Engineer: The target is the bacterial toxin HigB-1: MIHSFKDARLENLFRQGKHQAGLPTEITESIISRLAVIHSATTVKDLTSNSLRYEKLPMTRNKYSSVRVNSKYRLFFTWNDGAHDVHLSAHNYKSLLN

The starting minibinder is: MKRARLSDAEQRRIFREFRGMELPRLRGVFGALRASFYATLPALKKASDAGDAAATMKTLDGLSILQMKIELARKAIKQKEAEQ

Modelled complex:
Amino acid sequence: MIHSFKDARLENLFRQGKHQAGLPTEITESIISRLAVIHSATTVKDLTSNSLRYEKLPMTRNKYSSVRVNSKYRLFFTWNDGAHDVHLSAHNYKSLLN
Amino acid sequence: MKRARLSDAEQRRIFREFRGMELPRLRGVFGALRASFYATLPALKKASDAGDAAATMKTLDGLSILQMKIELARKAIKQKEAEQ
Repeated sequence: MIHSFKDARLENLFRQGKHQAGLPTEITESIISRLAVIHSATTVKDLTSNSLRYEKLPMTRNKYSSVRVNSKYRLFFTWNDGAHDVHLSAHNYKSLLN
Repeated sequence: MKRARLSDAEQRRIFREFRGMELPRLRGVFGALRASFYATLPALKKASDAGDAAATMKTLDGLSILQMKIELARKAIKQKEAEQ
């Protein structure tokens, strides 16, 4: 279950199903599909499918996890009985280290 | 939650089918796929809110397949437009 979003655009997209300014339009349905899977997950095991490319991020001391949206973008979140601080970022997690 | 997905062979077959369509027809198919995708979202919310795990999983599988087909159609449209 998704408990919180760090990115309000993703929250609005997830709740309304409508494109949000500033999000890449070509991956809108892929983003929604991944968010739906994350929201339906009860344990991290539900996210470990090959198609999601789930990763815990050791450089964040395993605080953050991610799933792949496409070759450029991933969804990042923390896990504590569900997903927290969900946001979309390029395959560059430097912001999570700060 | 990884049960329903298109194999690589199925994706290639579907993509080839889309590439073989005239662009107006392909745009119509793309629109129909997107309409089906967004029409599924209320059903997913309803099943999830009701705690119906089986209906939720089935709906997620359908949503994932639709998302993959939309991506293939969008790619085929982009390629065909570049060929004009």

Analyst: All structures and mutation effects here are computed predictions, not measurements.

Engineer: Binder Lys2 sits in a loop with no lasting target contact. Does K2T weaken or strengthen the predicted association?

Analyst: It does neither. Thr2 also stays clear of the target, which probably explains why.

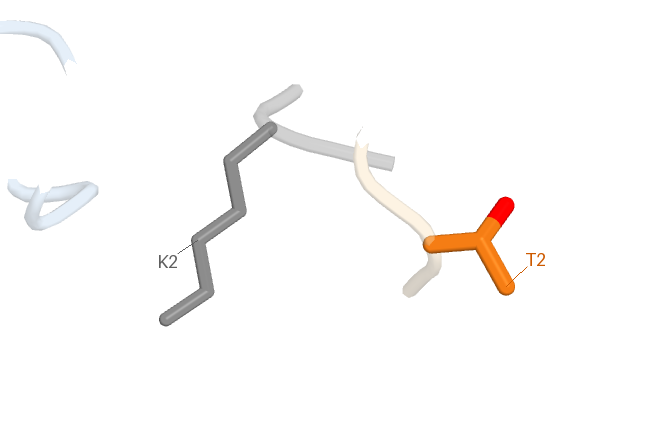
K2T, with the old side chain gray and the new orange; target residues, blue in other close-ups, are too distant to appear. Each close-up shows one of several predicted models, with close polar atoms joined by dashes; some don't hold up in repeat predictions, and the text doesn't count them.

Engineer: In binder helix 2, Arg34 forms a salt bridge with target Glu29, while Tyr38 hydrogen-bonds to that glutamate and lies against it and target Gly17 and Ile32. Is R34N with Y38Q neutral for binding?

Analyst: No, it's predicted to be highly detrimental. The mutant has no reliable placement on the target. Losing both the positive charge and the tyrosine around target Glu29 may be responsible, but the effects can't be separated.

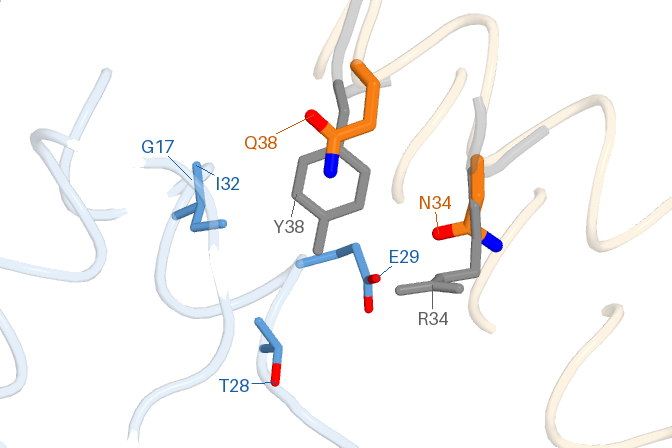
R34N and Y38Q beside target Gly17, Thr28, Glu29 and Ile32.

Engineer: What verdict would you give Y38F alone, which keeps the ring but removes the hydroxyl that bonds to target Glu29?

Analyst: Unfavourable; predicted binding drops sharply, and the binder's position becomes uncertain. Since only the hydroxyl is missing, its hydrogen bond is probably an anchor.

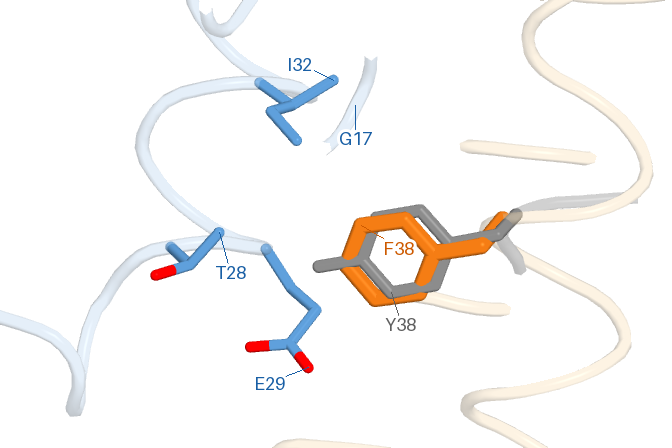
Y38F near target Gly17, Glu29 and Ile32.

Engineer: Leu44, in binder helix 2, only grazes target Ala36. Is the L44Y mutant predicted to bind more strongly?

Analyst: Yes, it appears to bind far more strongly, and becomes the running best. Tyr44 rests against target Phe14 and Ala36, and hydrogen-bonds to the target's Ala36 backbone and Ser40. The larger ring likely covers surface that leucine hardly reaches.

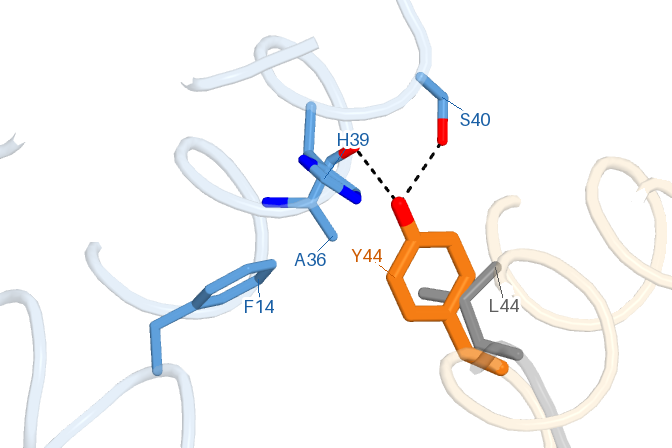
L44Y with target Phe14, Ala36, His39 and Ser40.

Engineer: With Tyr44 kept, binder Tyr38 still bonds to target Glu29 and touches Ile32, while Thr56 in binder helix 3 just brushes target Ser40. Classify Y38F with T56F as affinity-enhancing, affinity-reducing or neutral.

Analyst: Strongly affinity-reducing, by prediction. No convincing complex forms. Y38F's earlier effect suggests the missing hydroxyl could account for this, leaving T56F's own effect unknown.

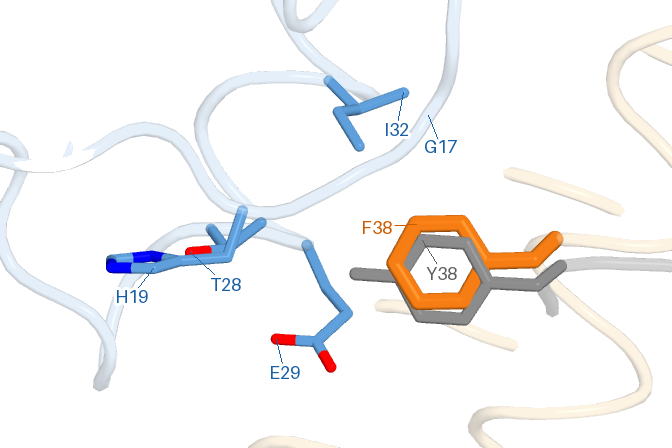
Y38F among target Gly17, His19, Glu29 and Ile32.

Engineer: Arg74, in binder helix 3, leans on target Glu26, hydrogen-bonds to its backbone and forms a salt bridge with target Glu29. Is the binder improved by R74N?

Analyst: It appears not; predicted binding worsens greatly. New contacts can't be assigned reliably. Short, neutral asparagine presumably can neither reach these glutamates nor complement their charge.

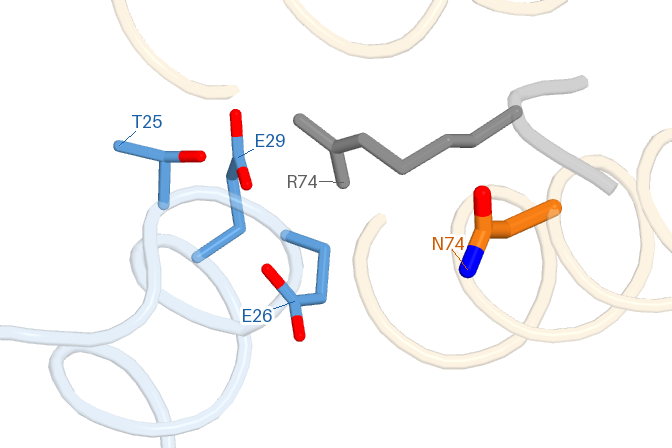
R74N with target Thr25, Glu26 and Glu29.

Engineer: Gln67, in binder helix 3, touches target Glu29, Ser30 and Ser33, and hydrogen-bonds to the target's Arg34. Does Q67S weaken or strengthen the association?

Analyst: Neither, in the prediction. Ser67 touches only target Glu29. Binder Tyr38 also loses contact with target Ile32, and binder Tyr44 with target Phe14. These losses carry no evident cost, suggesting glutamine's contacts are dispensable.

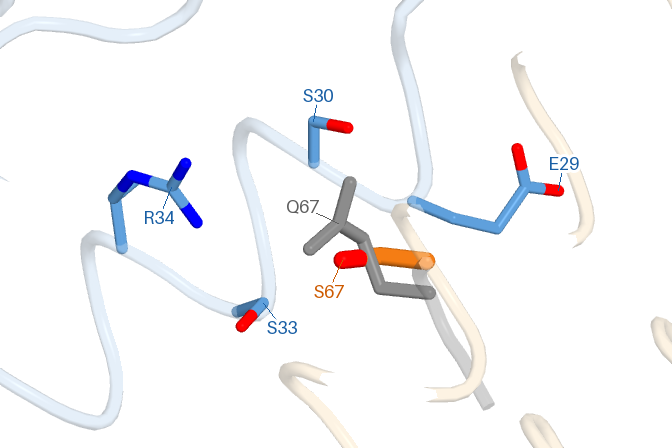
Q67S facing target Glu29, Ser30, Ser33 and Arg34.

Engineer: Is Q67R, replacing that same glutamine and its bond to target Arg34, a neutral change?

Analyst: No, it's predicted to be detrimental. Arg67 lies along target Glu29, Ser30, Ser33 and Arg34, bringing two positive side chains close together. Repulsion from the target's arginine is the likely cost.

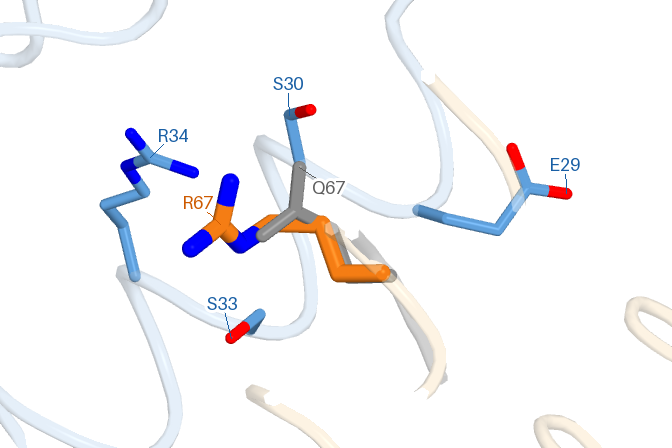
Q67R beside target Glu29, Ser30, Ser33 and Arg34.

Engineer: Lys45, in binder helix 2, hydrogen-bonds to the target's Phe14 backbone and touches its Arg15. What verdict would you give K45L together with Q67N, which shortens the glutamine reaching target Arg34?

Analyst: Favourable; predicted binding goes up, and both mutations join Tyr44 in the running best. Leu45 nestles against target Phe14 and Arg15, and binder Leu41 now reaches Phe14 too. Asn67 still touches target Glu29, Ser30 and Ser33, but hydrogen-bonds to Ser30's side chain and backbone. Better burial of the phenylalanine, the new bonds, or both could explain the gain.

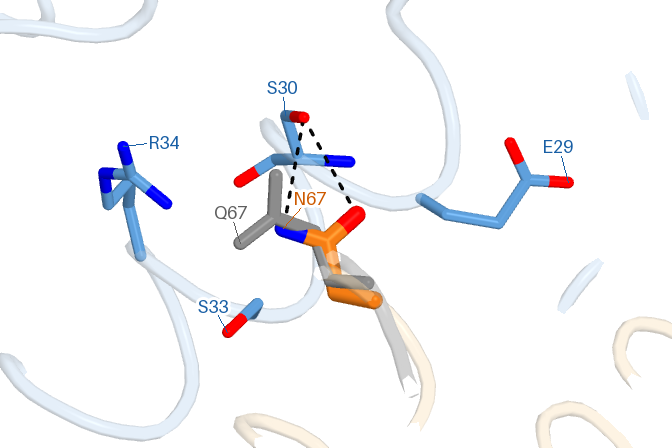
Q67N with target Glu29, Ser30, Ser33 and Arg34.

Engineer: In binder helix 2, Phe37 contacts target Glu29 and Ile32, and Leu41 contacts target Phe14 and Ile32. Is the mutant with F37Y and L41E predicted to bind more strongly?

Analyst: No, it appears to bind far more weakly, with no dependable docking arrangement. Burying glutamate's charge against hydrophobic residues is a plausible cause, though the added hydroxyl at binder position 37 could also interfere.

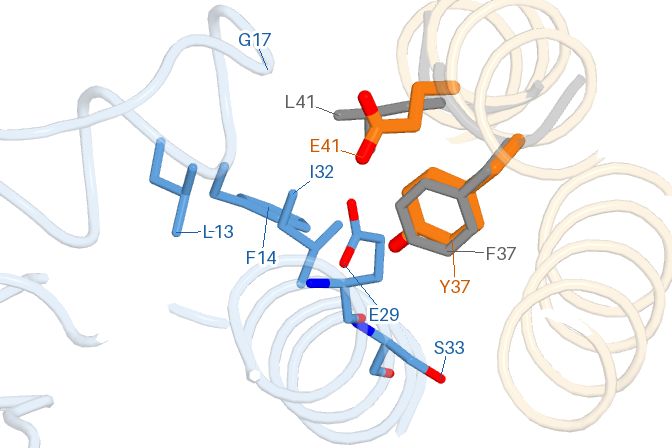
F37Y and L41E near target Phe14, Glu29 and Ile32.

Engineer: Binder Asn67 hydrogen-bonds to target Ser30. How would you classify N67H for predicted affinity?

Analyst: Neutral. His67 touches target Glu29, Ser30 and Ser33 without those bonds. Binder Glu71 loses its own bond to target Ser30 and sits near the like-charged target Glu29, while binder Tyr38 gains a bond to target Thr28. These shifts may cancel, or simply matter little.

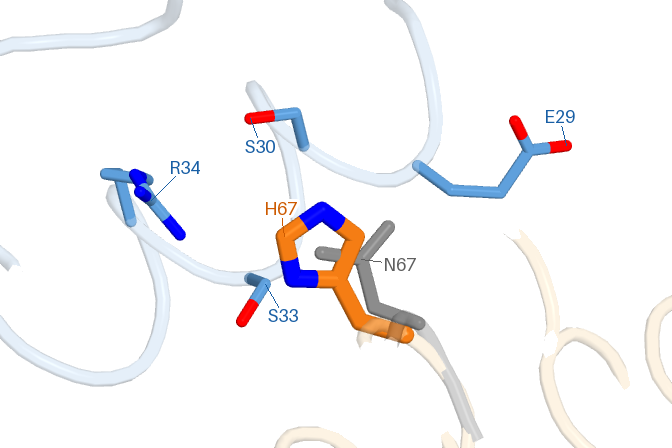
N67H facing target Glu29, Ser30, Ser33 and Arg34.

Engineer: In the running best, Tyr44 touches target Phe14, Ala36 and His39, and hydrogen-bonds to the target's Ala36 backbone and Ser40. Is the binder improved by Y44F?

Analyst: It appears not; predicted binding is about the same, so Tyr44 stays. Phe44 keeps the packing without the hydrogen bonds. The ring therefore seems to do the work here, whereas binder position 38 needs its hydroxyl.

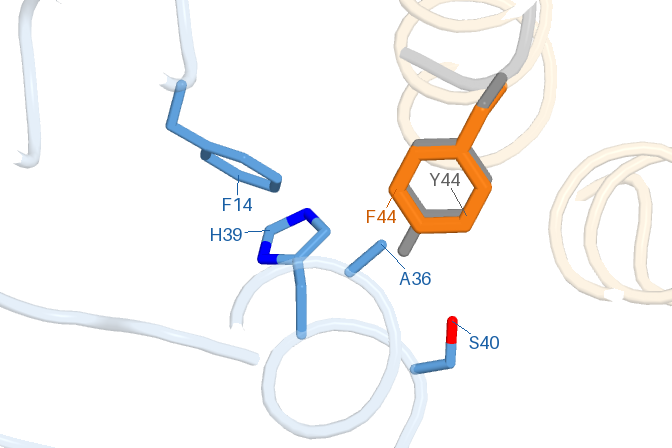
Y44F with target Phe14, Ala36, His39 and Ser40.

Engineer: Met1, in the binder's opening loop, has no persistent target contact. Does M1H weaken or strengthen the modelled association?

Analyst: It does neither. His1 finds no steady partner either, consistent with this end contributing little.

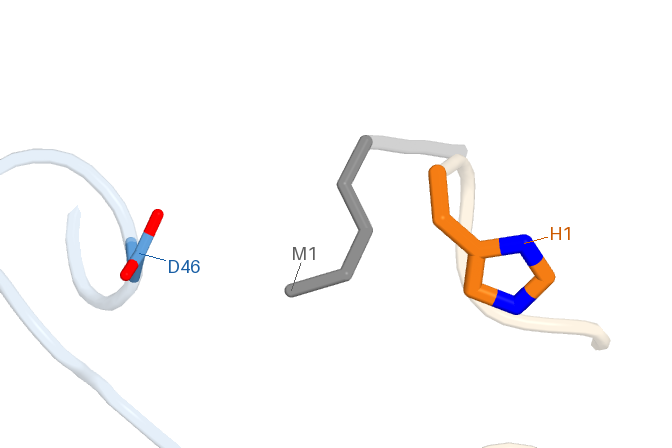
M1H with target Asp46.

Engineer: Back at binder Asn67, which bonds to target Ser30 and touches Glu29 and Ser33, is N67D neutral for binding?

Analyst: Yes, it's predicted to be neutral. Asp67 keeps the bonds to target Ser30, touches Ser30 and Ser33, and adds a salt bridge to target Arg34. The cost of stripping water from a charged group may offset that bridge.

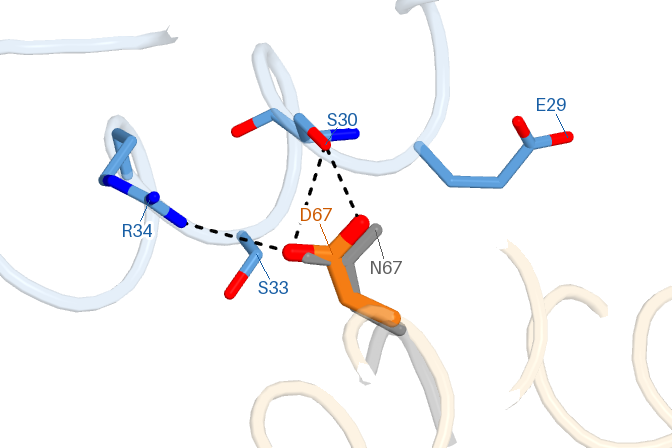
N67D beside target Glu29, Ser30, Ser33 and Arg34.

Engineer: Leu60, in binder helix 3, sits against target Ala36 and Val37. What's your verdict on L60Y?

Analyst: Unfavourable; computed binding goes down. Tyr60 touches the same residues, while binder Arg3 gains a hydrogen bond to target Ser51 and approaches the like-charged target Arg34. Crowding by the ring or that repulsion might contribute, but the contacts don't settle it.

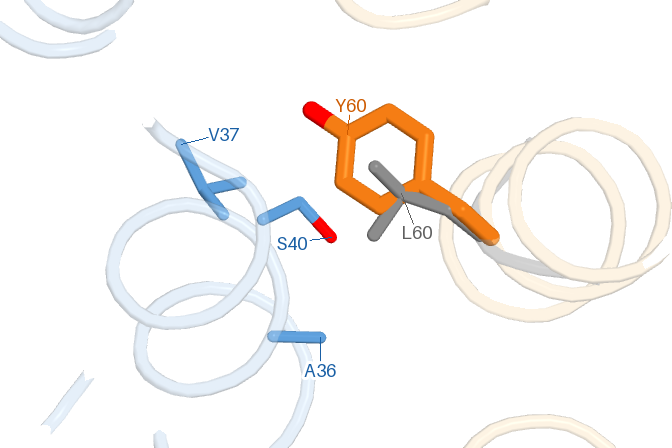
L60Y with target Ala36, Val37 and Ser40.

Engineer: Binder Phe37 covers target Glu29 and Ile32, and binder Leu60 covers target Ala36 and Val37. Is F37N with L60Q predicted to bind more strongly?

Analyst: No, it appears to bind much more weakly, and its placement is unresolved. Both mutations put polar amides against largely hydrophobic surface, which probably undermines the packing, though neither can be singled out.

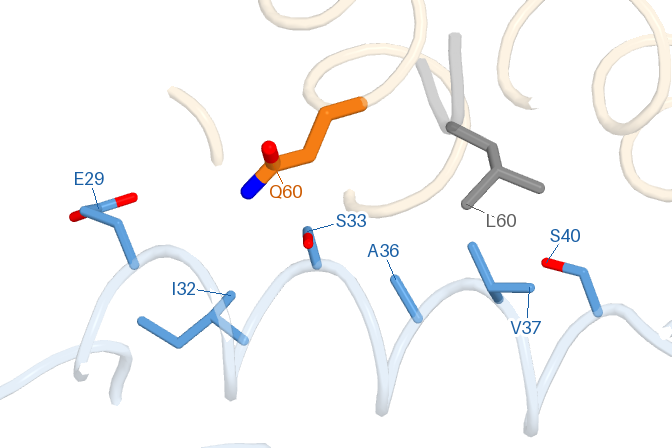
L60Q near target Ser33, Ala36, Val37 and Ser40.

Engineer: In binder helix 2, Leu41 touches target Phe14 and Ile32, and Ser48 hydrogen-bonds to target His39. Classify L41Y with S48Q.

Analyst: Strongly affinity-reducing, in the prediction. Tyr41 touches target Phe14, Gly17 and Ile32 and bonds to Phe14's backbone, while Gln48 both touches and bonds to target His39. However, binder Tyr38, Tyr44 and Leu45 lose contact with target Ile32, His39 and Phe14, respectively. Either larger side chain may be displacing its neighbours.

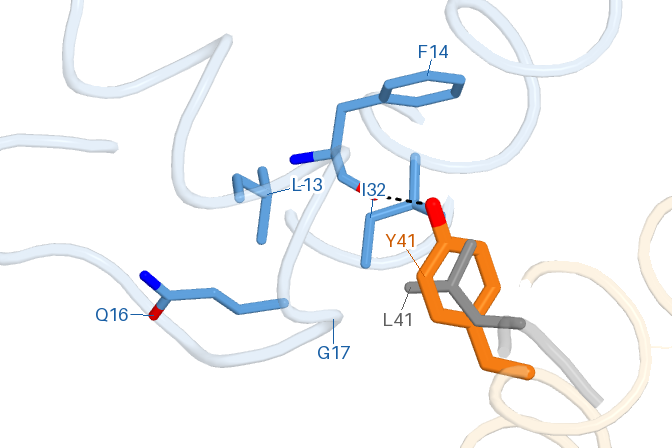
L41Y among target Phe14, Gly17 and Ile32.

Engineer: Which design is best overall?

Analyst: The one carrying L44Y, K45L and Q67N, which has a confidently modelled interface and is predicted to bind far better than the start: MKRARLSDAEQRRIFREFRGMELPRLRGVFGALRASFYATLPAYLKASDAGDAAATMKTLDGLSILNMKIELARKAIKQKEAEQ

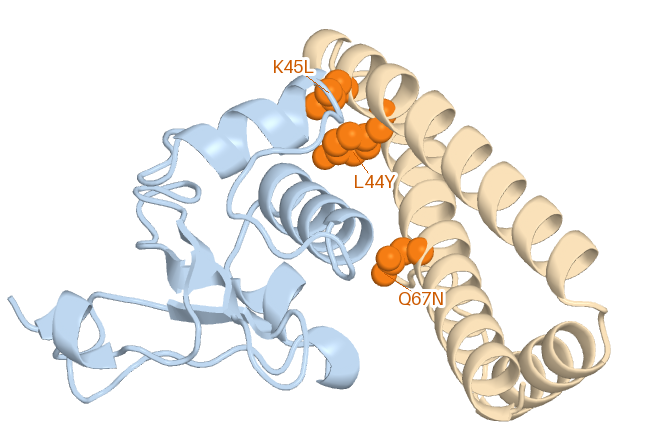
The final complex, with the target pale blue, the binder pale orange and the mutated side chains as orange spheres.

Engineer: What does this target want from a binder?

Analyst: The predictions favour hydrogen-bond donors and positive charge around target Glu26 and Glu29. Binder Tyr38's hydroxyl and Arg74 have the clearest support; binder Arg34 fits the pattern but changes only alongside Tyr38.

They also favour hydrophobic cover over target Phe14, Ile32, Ala36 and Val37. On the binder, that means an aromatic ring at 44, either tyrosine or phenylalanine, and leucine rather than tyrosine at 60. Phe37, Leu41 and Leu45 complete that surface, though their evidence comes from paired mutations.

Binder position 67 accepts varied polar residues, but arginine is disfavoured beside the target's Arg34. The predictions also argue against removing the partners of target Glu29 and, more tentatively, against polar or charged replacements in the hydrophobic patch or extra bulk at binder positions 41 and 48 together. An added hydrogen bond or salt bridge does not by itself ensure better predicted binding.